# Minibinder mutations against Evansella GrpE

The target was GrpE from Evansella, a nucleotide exchange factor for the chaperone DnaK. The site was a largely helical surface, including a short loop, where hydrophobic side chains lay among polar and acidic ones.

Target sequence, possibly one domain of the protein: MKFPFFKKQDHSLKMELQELRGQFSTTGKRLEELEQQLQKATRLQYKTGKSLDDKLGKVYSSIQEQQQTNKAQNIDRVVENLINQIDDMDIVLGNLQEDHQWGELVKKWIDSTISALHELGIQDPIKIGDLFDPRLAEAIDTVPISDSGQIRPLAIAIIYKRTFINEKGELIRKGQVATVKEE

Starting minibinder, 92 residues: SSAMVALIKFFFKNPLLGLLMIIDFIAMRVAEKRGEDEEDEEDDEELEERIEEAAEELLKELREKAKKIDDPDELADWFRKKSERMIDELAS

Structure prediction before any mutation:
Amino acid sequence: MKFPFFKKQDHSLKMELQELRGQFSTTGKRLEELEQQLQKATRLQYKTGKSLDDKLGKVYSSIQEQQQTNKAQNIDRVVENLINQIDDMDIVLGNLQEDHQWGELVKKWIDSTISALHELGIQDPIKIGDLFDPRLAEAIDTVPISDSGQIRPLAIAIIYKRTFINEKGELIRKGQVATVKEE
Amino acid sequence: SSAMVALIKFFFKNPLLGLLMIIDFIAMRVAEKRGEDEEDEEDDEELEERIEEAAEELLKELREKAKKIDDPDELADWFRKKSERMIDELAS
Repeated sequence: MKFPFFKKQDHSLKMELQELRGQFSTTGKRLEELEQQLQKATRLQYKTGKSLDDKLGKVYSSIQEQQQTNKAQNIDRVVENLINQIDDMDIVLGNLQEDHQWGELVKKWIDSTISALHELGIQDPIKIGDLFDPRLAEAIDTVPISDSGQIRPLAIAIIYKRTFINEKGELIRKGQVATVKEE
Repeated sequence: SSAMVALIKFFFKNPLLGLLMIIDFIAMRVAEKRGEDEEDEEDDEELEERIEEAAEELLKELREKAKKIDDPDELADWFRKKSERMIDELAS
């Protein structure tokens, strides 16, 4: 299957593709190209049934093969951008709970982006109902036991911001949650 | 629904990702109106190009309307109506 390209950007896009192939020397340019490839790869997932993970893995591997030093800084910036996009999509999804068509689409994009983070070795370990762990999240609010929906005391009742850790369990971004009161 | 206001704000904050999401939405809605599902979707290069062009135009017009319409609910209603009209044309 062919990917359609936006016609008003054909010349600019060809220039960017050529630069991806050969001669990356700046961190900012490489991050910009990866963000563009991420967004285009997500459209392909819908059309072909291929996962965003597969496309991101191939694009990321290609860029990594051509990069010099500072690889860790570039990965950290990409990860930070993906996390910020997940935060934005989580907010939108919260407002779309009753809009089935848009809600299901945004949910698919969140899941695909989390899968892309998994390909980069980043996990989102906390769930509603887990006991609160102050190493992983900040408790910024509480919920009374009467409103907890049978979630046990000191467990996570609401996730405002997800926690992200690397494969070694080191904290990338601390979550923000509400916990169930003891009393 | 008034939930469209939050979605429109997201499109303005994330224009490239927003464009891709609009493309996916239009493609899904066109397939629904034609009686297709994702697994049976035809590989129609001309339709794909038309959908992408429609999504680009929709986002461009949304930006222009946002400059003229102060009421977020009115802007959201315009977006809903415009997108449905585009989907109907593409599905016919």

All structures and changes in binding were predicted by computation, and none was confirmed by measurement.

In the starting model, binder helix 1 lay against target M89, V92, N95, L96 and W102, and the following loop met target D88. Helix 2 ran from target Q85 past W109 to Q101. Each candidate was made from the current lead, the best design up to that point, and compared with it.

## F25M

The predicted effect of F25M on binding was unfavorable, and the starting design remained the current lead. In helix 2, the phenylalanine had rested against target Q101 and W102. Methionine kept both neighbors and also reached L105 as the binder shifted. A flexible chain may have been a poor substitute for a broad, rigid ring beside the tryptophan, even with the added contact.

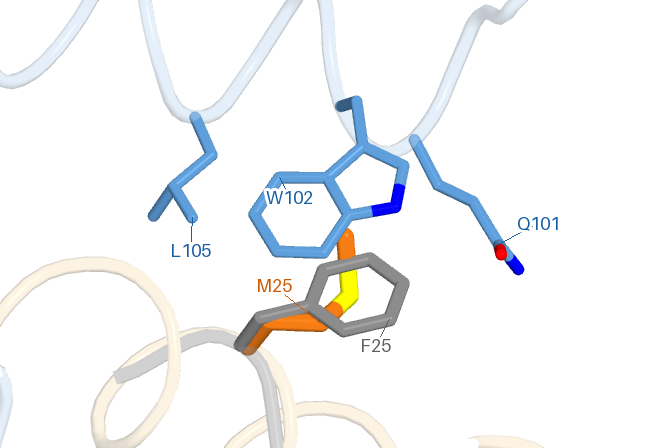
F25M beside target Q101, W102 and L105, with the old side chain in gray, the new one in orange and target residues in blue. In every panel, a dashed line is a polar contact in that particular model; only those that persist from model to model count as bonds in the text.

## L17T

According to the prediction, the L17T candidate bound better than the current lead, which it replaced. Leucine at this helix 2 position had touched target Q85, M89 and W109. Threonine gave up M89, stayed against W109 and formed a hydrogen bond to Q85. With both a hydroxyl and a methyl group, it plausibly suited a spot between an amide and an aromatic ring.

The binder also settled differently, which may have contributed. Its M21 moved from target V106 to M89, while its A3 and A6 gained contact with target N95 and V92, respectively.

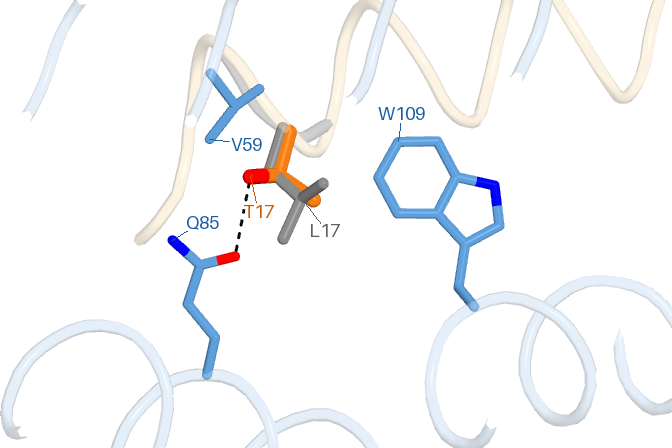
L17T with target V59, Q85 and W109, the old binder overlaid on the new pose.

## N14Y

After N14Y, the binder was expected to bind more tightly, and the mutation was carried forward with L17T. In the current lead, this loop asparagine had only leaned on target Q85. Tyrosine lay against both Q85 and D88, and hydrogen bonded to D88 and the backbone of N84.

A ring tipped with a hydroxyl can cover a polar surface while still offering it a bonding partner. That apparently outweighed the packing lost as the binder moved, between its K13 and target D88 and between its M28 and target Q101.

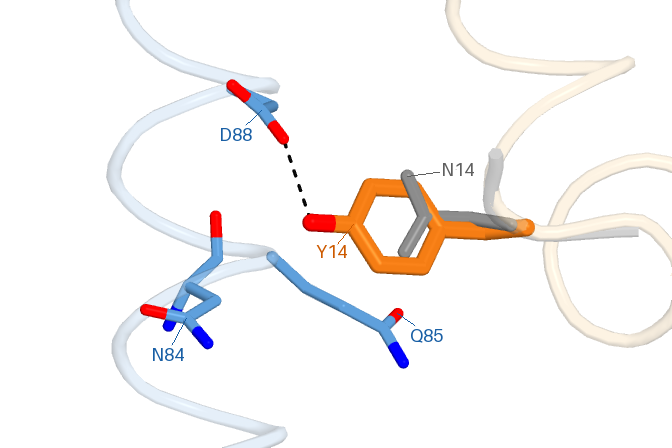
N14Y with target N84, Q85 and D88.

## A6E and E48K

In the model, A6E with E48K left the binder no better or worse at binding, and neither was kept. Glutamate at position 6 in helix 1 touched target V92 and N95 just as alanine had, with no new bond for its charge. In helix 3, E48 had only grazed target K47, and lysine found no lasting partner. The binder shifted and its L16 left target V59, at no evident net cost.

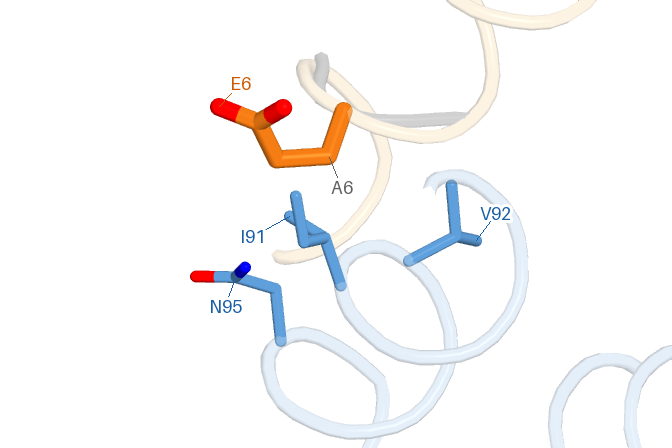
A6E with target I91, V92 and N95.

## E38R

For E38R, the computed call was unchanged binding, so the current lead stood. The loop glutamate had formed a salt bridge with target R43, whereas arginine made no consistent contact. The bridge was probably worth little, as is common for ion pairs that compete with water.

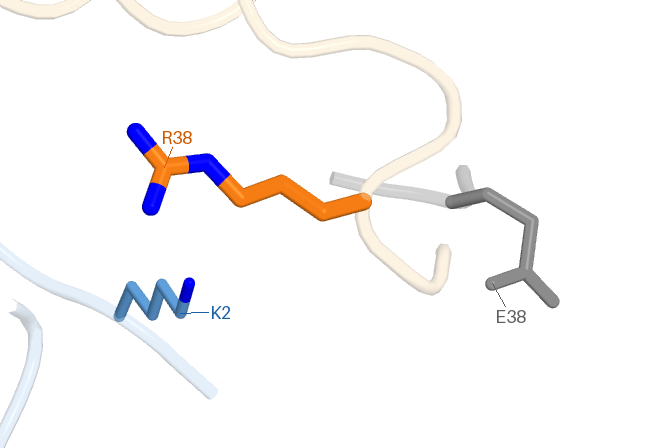
E38R with target K2.

## L20G

L20G had no clear effect on predicted binding and was not retained. The helix 2 leucine had lain against target K55 and W109, which glycine hardly reached. As the binder repositioned, its M28 gained contact with target Q101, while its F25 and R29 lost theirs, including the R29 hydrogen bond. The contacts did not explain why these losses were tolerated.

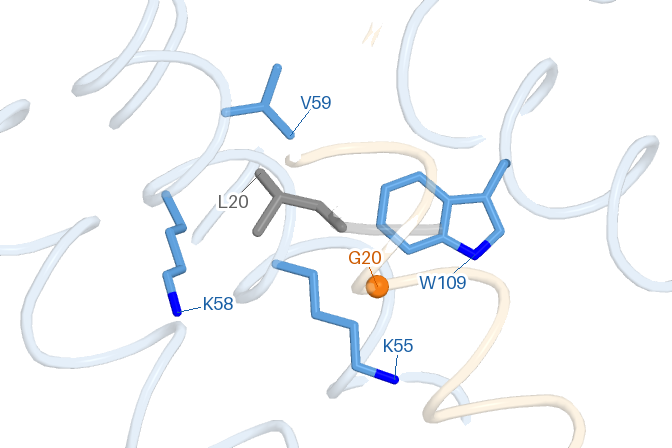
L20G with target K55, K58, V59 and W109.

## T17F

The prediction had the T17F candidate binding worse than the current lead, so threonine stayed. Phenylalanine touched target Q85 but lost the hydrogen bond to it and the contact with W109. The binder also moved, separating its L16 from target V59. Since both leucine and phenylalanine fared worse than threonine, the position seemed to prefer a small hydrogen-bonding side chain to hydrophobic bulk.

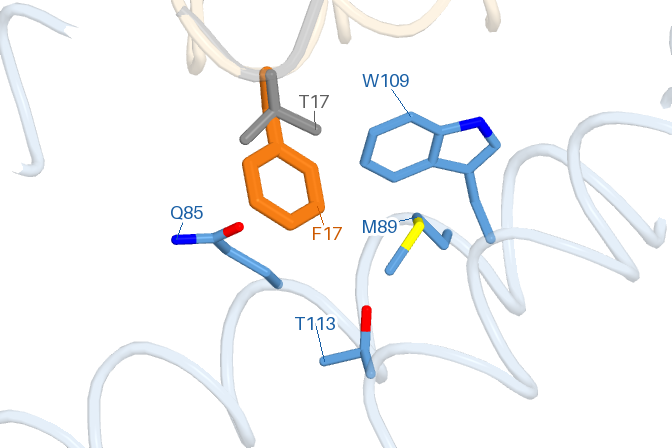
T17F with target Q85, M89, W109 and T113.

## E36S

After E36S, the binder was predicted to bind as before, and the mutation was set aside. The loop glutamate had only brushed target K40, and serine had no stable partner. Although the pose changed, shortening the side chain and removing its charge seemed to take away little of value.

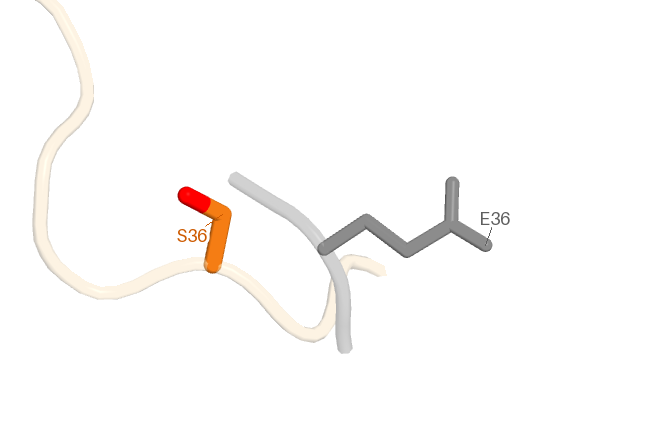
E36S, with no target residue close enough to be drawn.

## A3Q and A6P

In the model, A3Q with A6P appeared to make the binder better at binding, and both helix 1 mutations joined the current lead. A3 had touched target L96. The longer glutamine instead lay against N95 and E98 and hydrogen bonded to the E98 backbone. Proline at position 6 kept alanine's contacts with target V92 and N95.

Loops often leave backbone groups free for an amide to engage, which made the new bond a plausible source of the gain. Proline might also have restrained the early part of the helix. Neither mutation was tried alone, so the credit could not be divided.

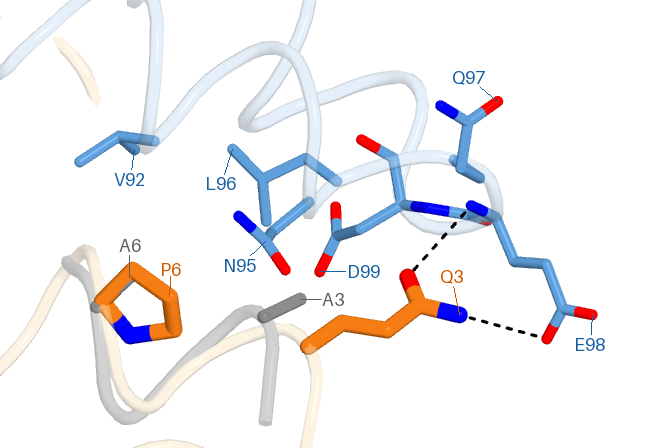
A3Q and A6P with target V92, N95 and the loop from L96 to D99.

## I51L

The computed call for I51L was no change in binding, and isoleucine was retained. The binder's placement varied, but neither isomer at this helix 3 position held a contact with the target, consistent with a conservative swap away from the interface.

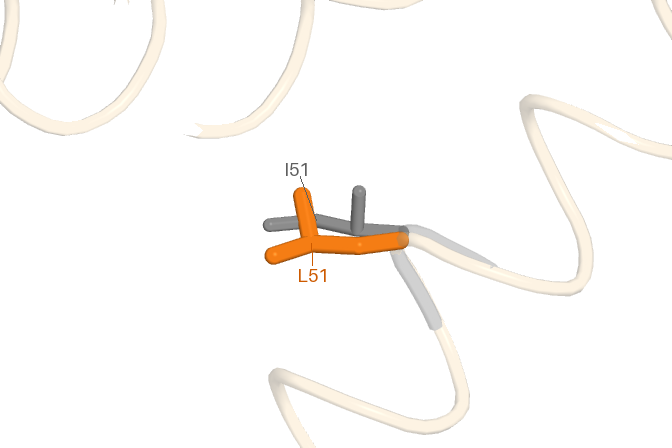
I51L, with no target residue within drawing distance.

## E56D

The predicted effect of E56D was neutral, leaving the current lead in place. Glutamate in helix 3 had skimmed target Q39, and the shorter aspartate kept the charge without a persistent contact. An accompanying shift brought binder D24 against target W109, with no apparent net benefit.

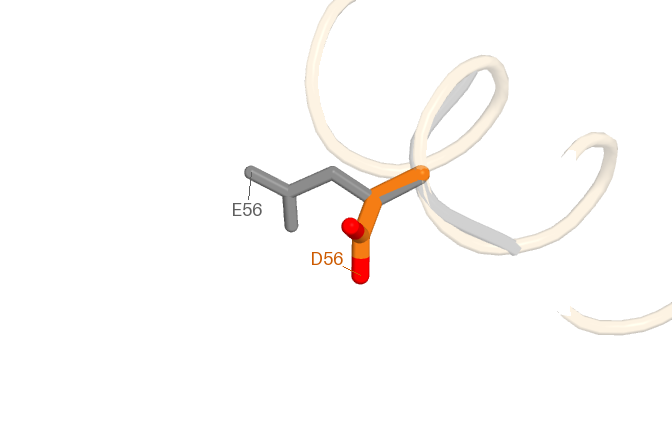
E56D, with no target residue near enough to show.

## L19M

According to the prediction, the L19M candidate bound no differently from the current lead, and it was dropped. Although helix 2 supplied much of the interface, neither hydrophobic residue at position 19 engaged the target reliably, even after the binder moved.

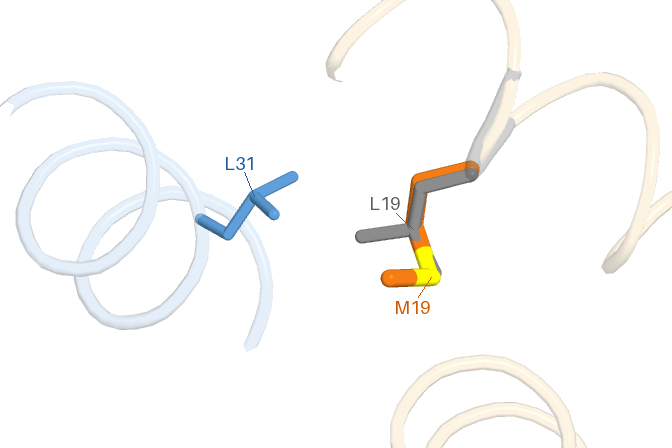
L19M with target L31.

## L16I and E36M

After L16I and E36M, binding was expected to stay about the same, and neither was carried forward. L16 in helix 2 had touched target L38, a contact that isoleucine, branched closer to the backbone, lacked in the altered pose. Loop position 36 had no regular partner as either glutamate or methionine. The L38 contact therefore looked dispensable, at least in this pairing.

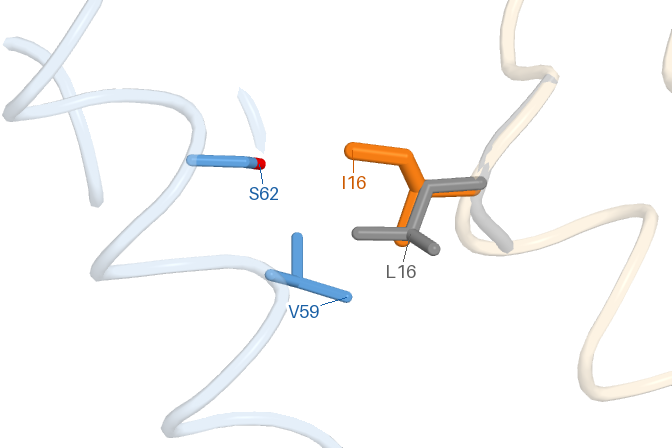
L16I with target V59 and S62.

## E48R

In the model, E48R appeared neither to help nor to hurt binding, and it was not adopted. The helix 3 glutamate had made glancing contact with target Y46, K47 and T48. After a shift, arginine only grazed K47. Together with the earlier candidate containing E48K, this suggested that charge mattered little here.

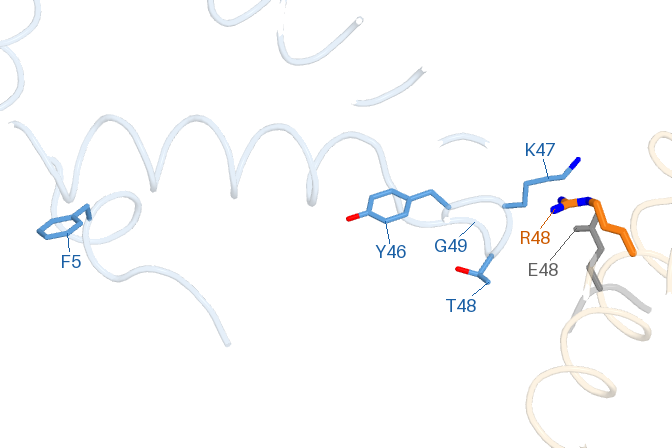
E48R with target F5, Y46, K47, T48 and G49.

## L20M and R63K

For L20M with R63K, computed binding was unchanged, and the current lead stood. Methionine at position 20 kept the contact with target W109 and added K55 as the binder moved. In helix 3, lysine lost the salt bridge that R63 had made with target E35. Both changes may have been minor, or a gain may have offset a loss.

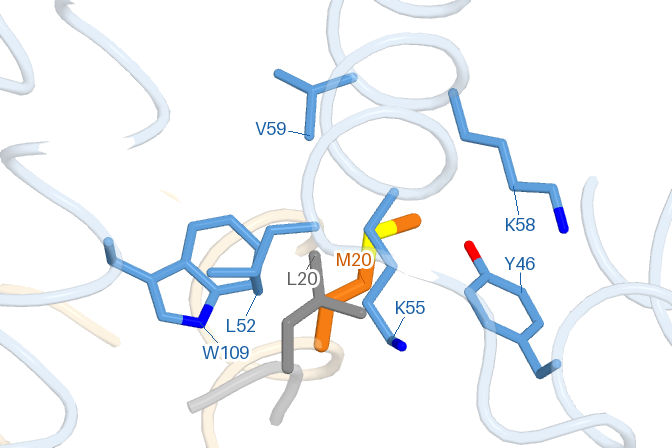
L20M with target Y46, L52, K55, K58, V59 and W109.

## E52Q

E52Q made no appreciable difference to predicted binding and was left out. The helix 3 glutamate had been in marginal contact with target Y46, and its neutral amide counterpart had no firm contact. The charge was probably contributing little.

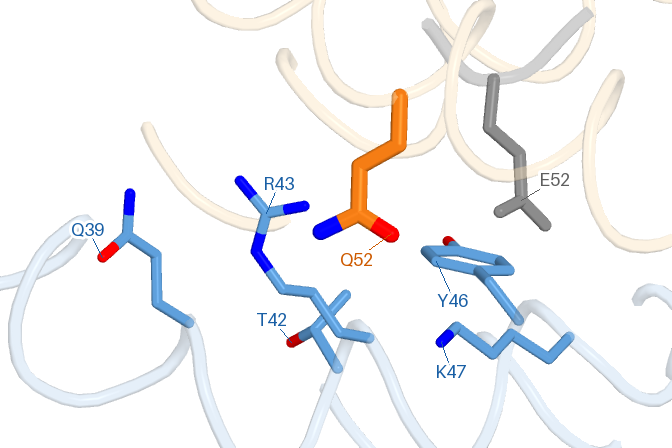
E52Q with target Q39, T42, R43, Y46 and K47.

## L20V

The prediction put the L20V candidate level with the current lead, so leucine stayed. The smaller valine still rested on target W109 in an adjusted pose. As with glycine and methionine, the result suggested that side-chain size at this helix 2 position had little influence.

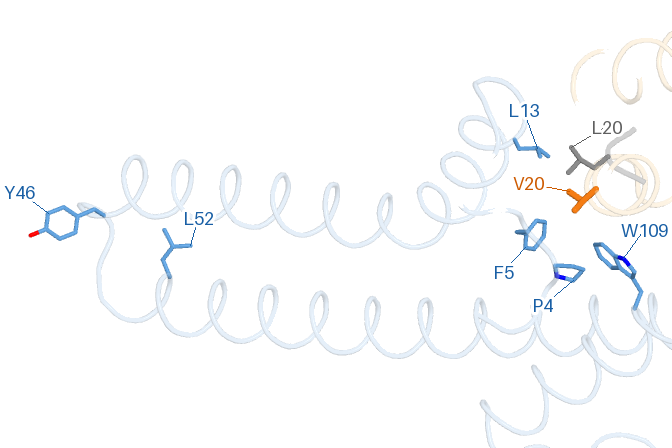
L20V with target residues including Y46, L52 and W109.

## E36D

After E36D, the binder was expected to bind much as before, and the mutation was not kept. The pose moved, but neither acidic side chain held on to the target. This agreed with the serine and methionine candidates in suggesting that this loop position lay outside the working interface.

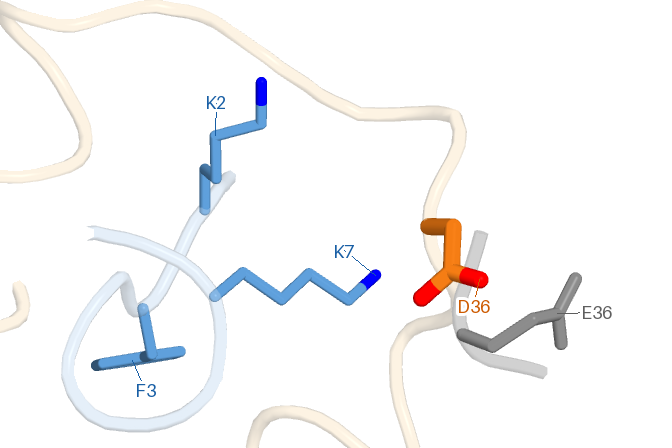
E36D with target K2, F3 and K7.

## The design with A3Q, A6P, N14Y and L17T

Best overall sequence: SSQMVPLIKFFFKYPLTGLLMIIDFIAMRVAEKRGEDEEDEEDDEELEERIEEAAEELLKELREKAKKIDDPDELADWFRKKSERMIDELAS

With these four mutations, the design was predicted to bind far better than the starting minibinder, and its interface was modelled with confidence.

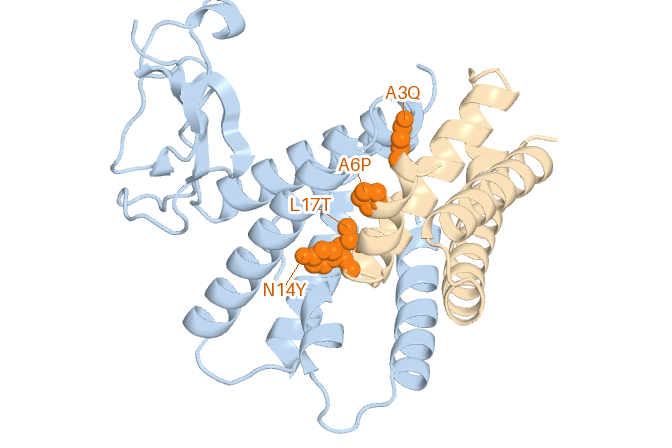
The final complex, with the target in pale blue, the binder in pale orange and the side chains changed by A3Q, A6P, N14Y and L17T as orange spheres.

## What the predictions favored against GrpE

The favored interface had a hydrophobic center supplied mainly by helices 1 and 2. Binder L7 and F10 covered target V92, with F10 also reaching M89. Binder M4, L7, F11 and F25, joined by F79 from helix 4, gathered around target W102, while binder M21 met target V106 and W109. Of these binder positions only 25 was varied, and there the aromatic ring was preferred to methionine.

Around that center, each predicted gain came with new hydrogen bonding. The predictions favored a small hydroxyl-bearing residue at binder position 17 for target Q85, and tyrosine at 14 for target Q85 and D88. Glutamine at 3, reaching the target E98 backbone, was favored together with proline at 6. Other polar links were present but untested: binder K13 to target D88, binder D24 to target W109, and binder R29 and E32 to target Q101.

Binder position 20 tolerated several sizes, and changes at loop positions 36 and 38 or along helix 3 brought no predicted gain. The changes the predictions argued against were placing a bulky hydrophobic residue at 17 and exchanging the ring at 25 for a flexible chain.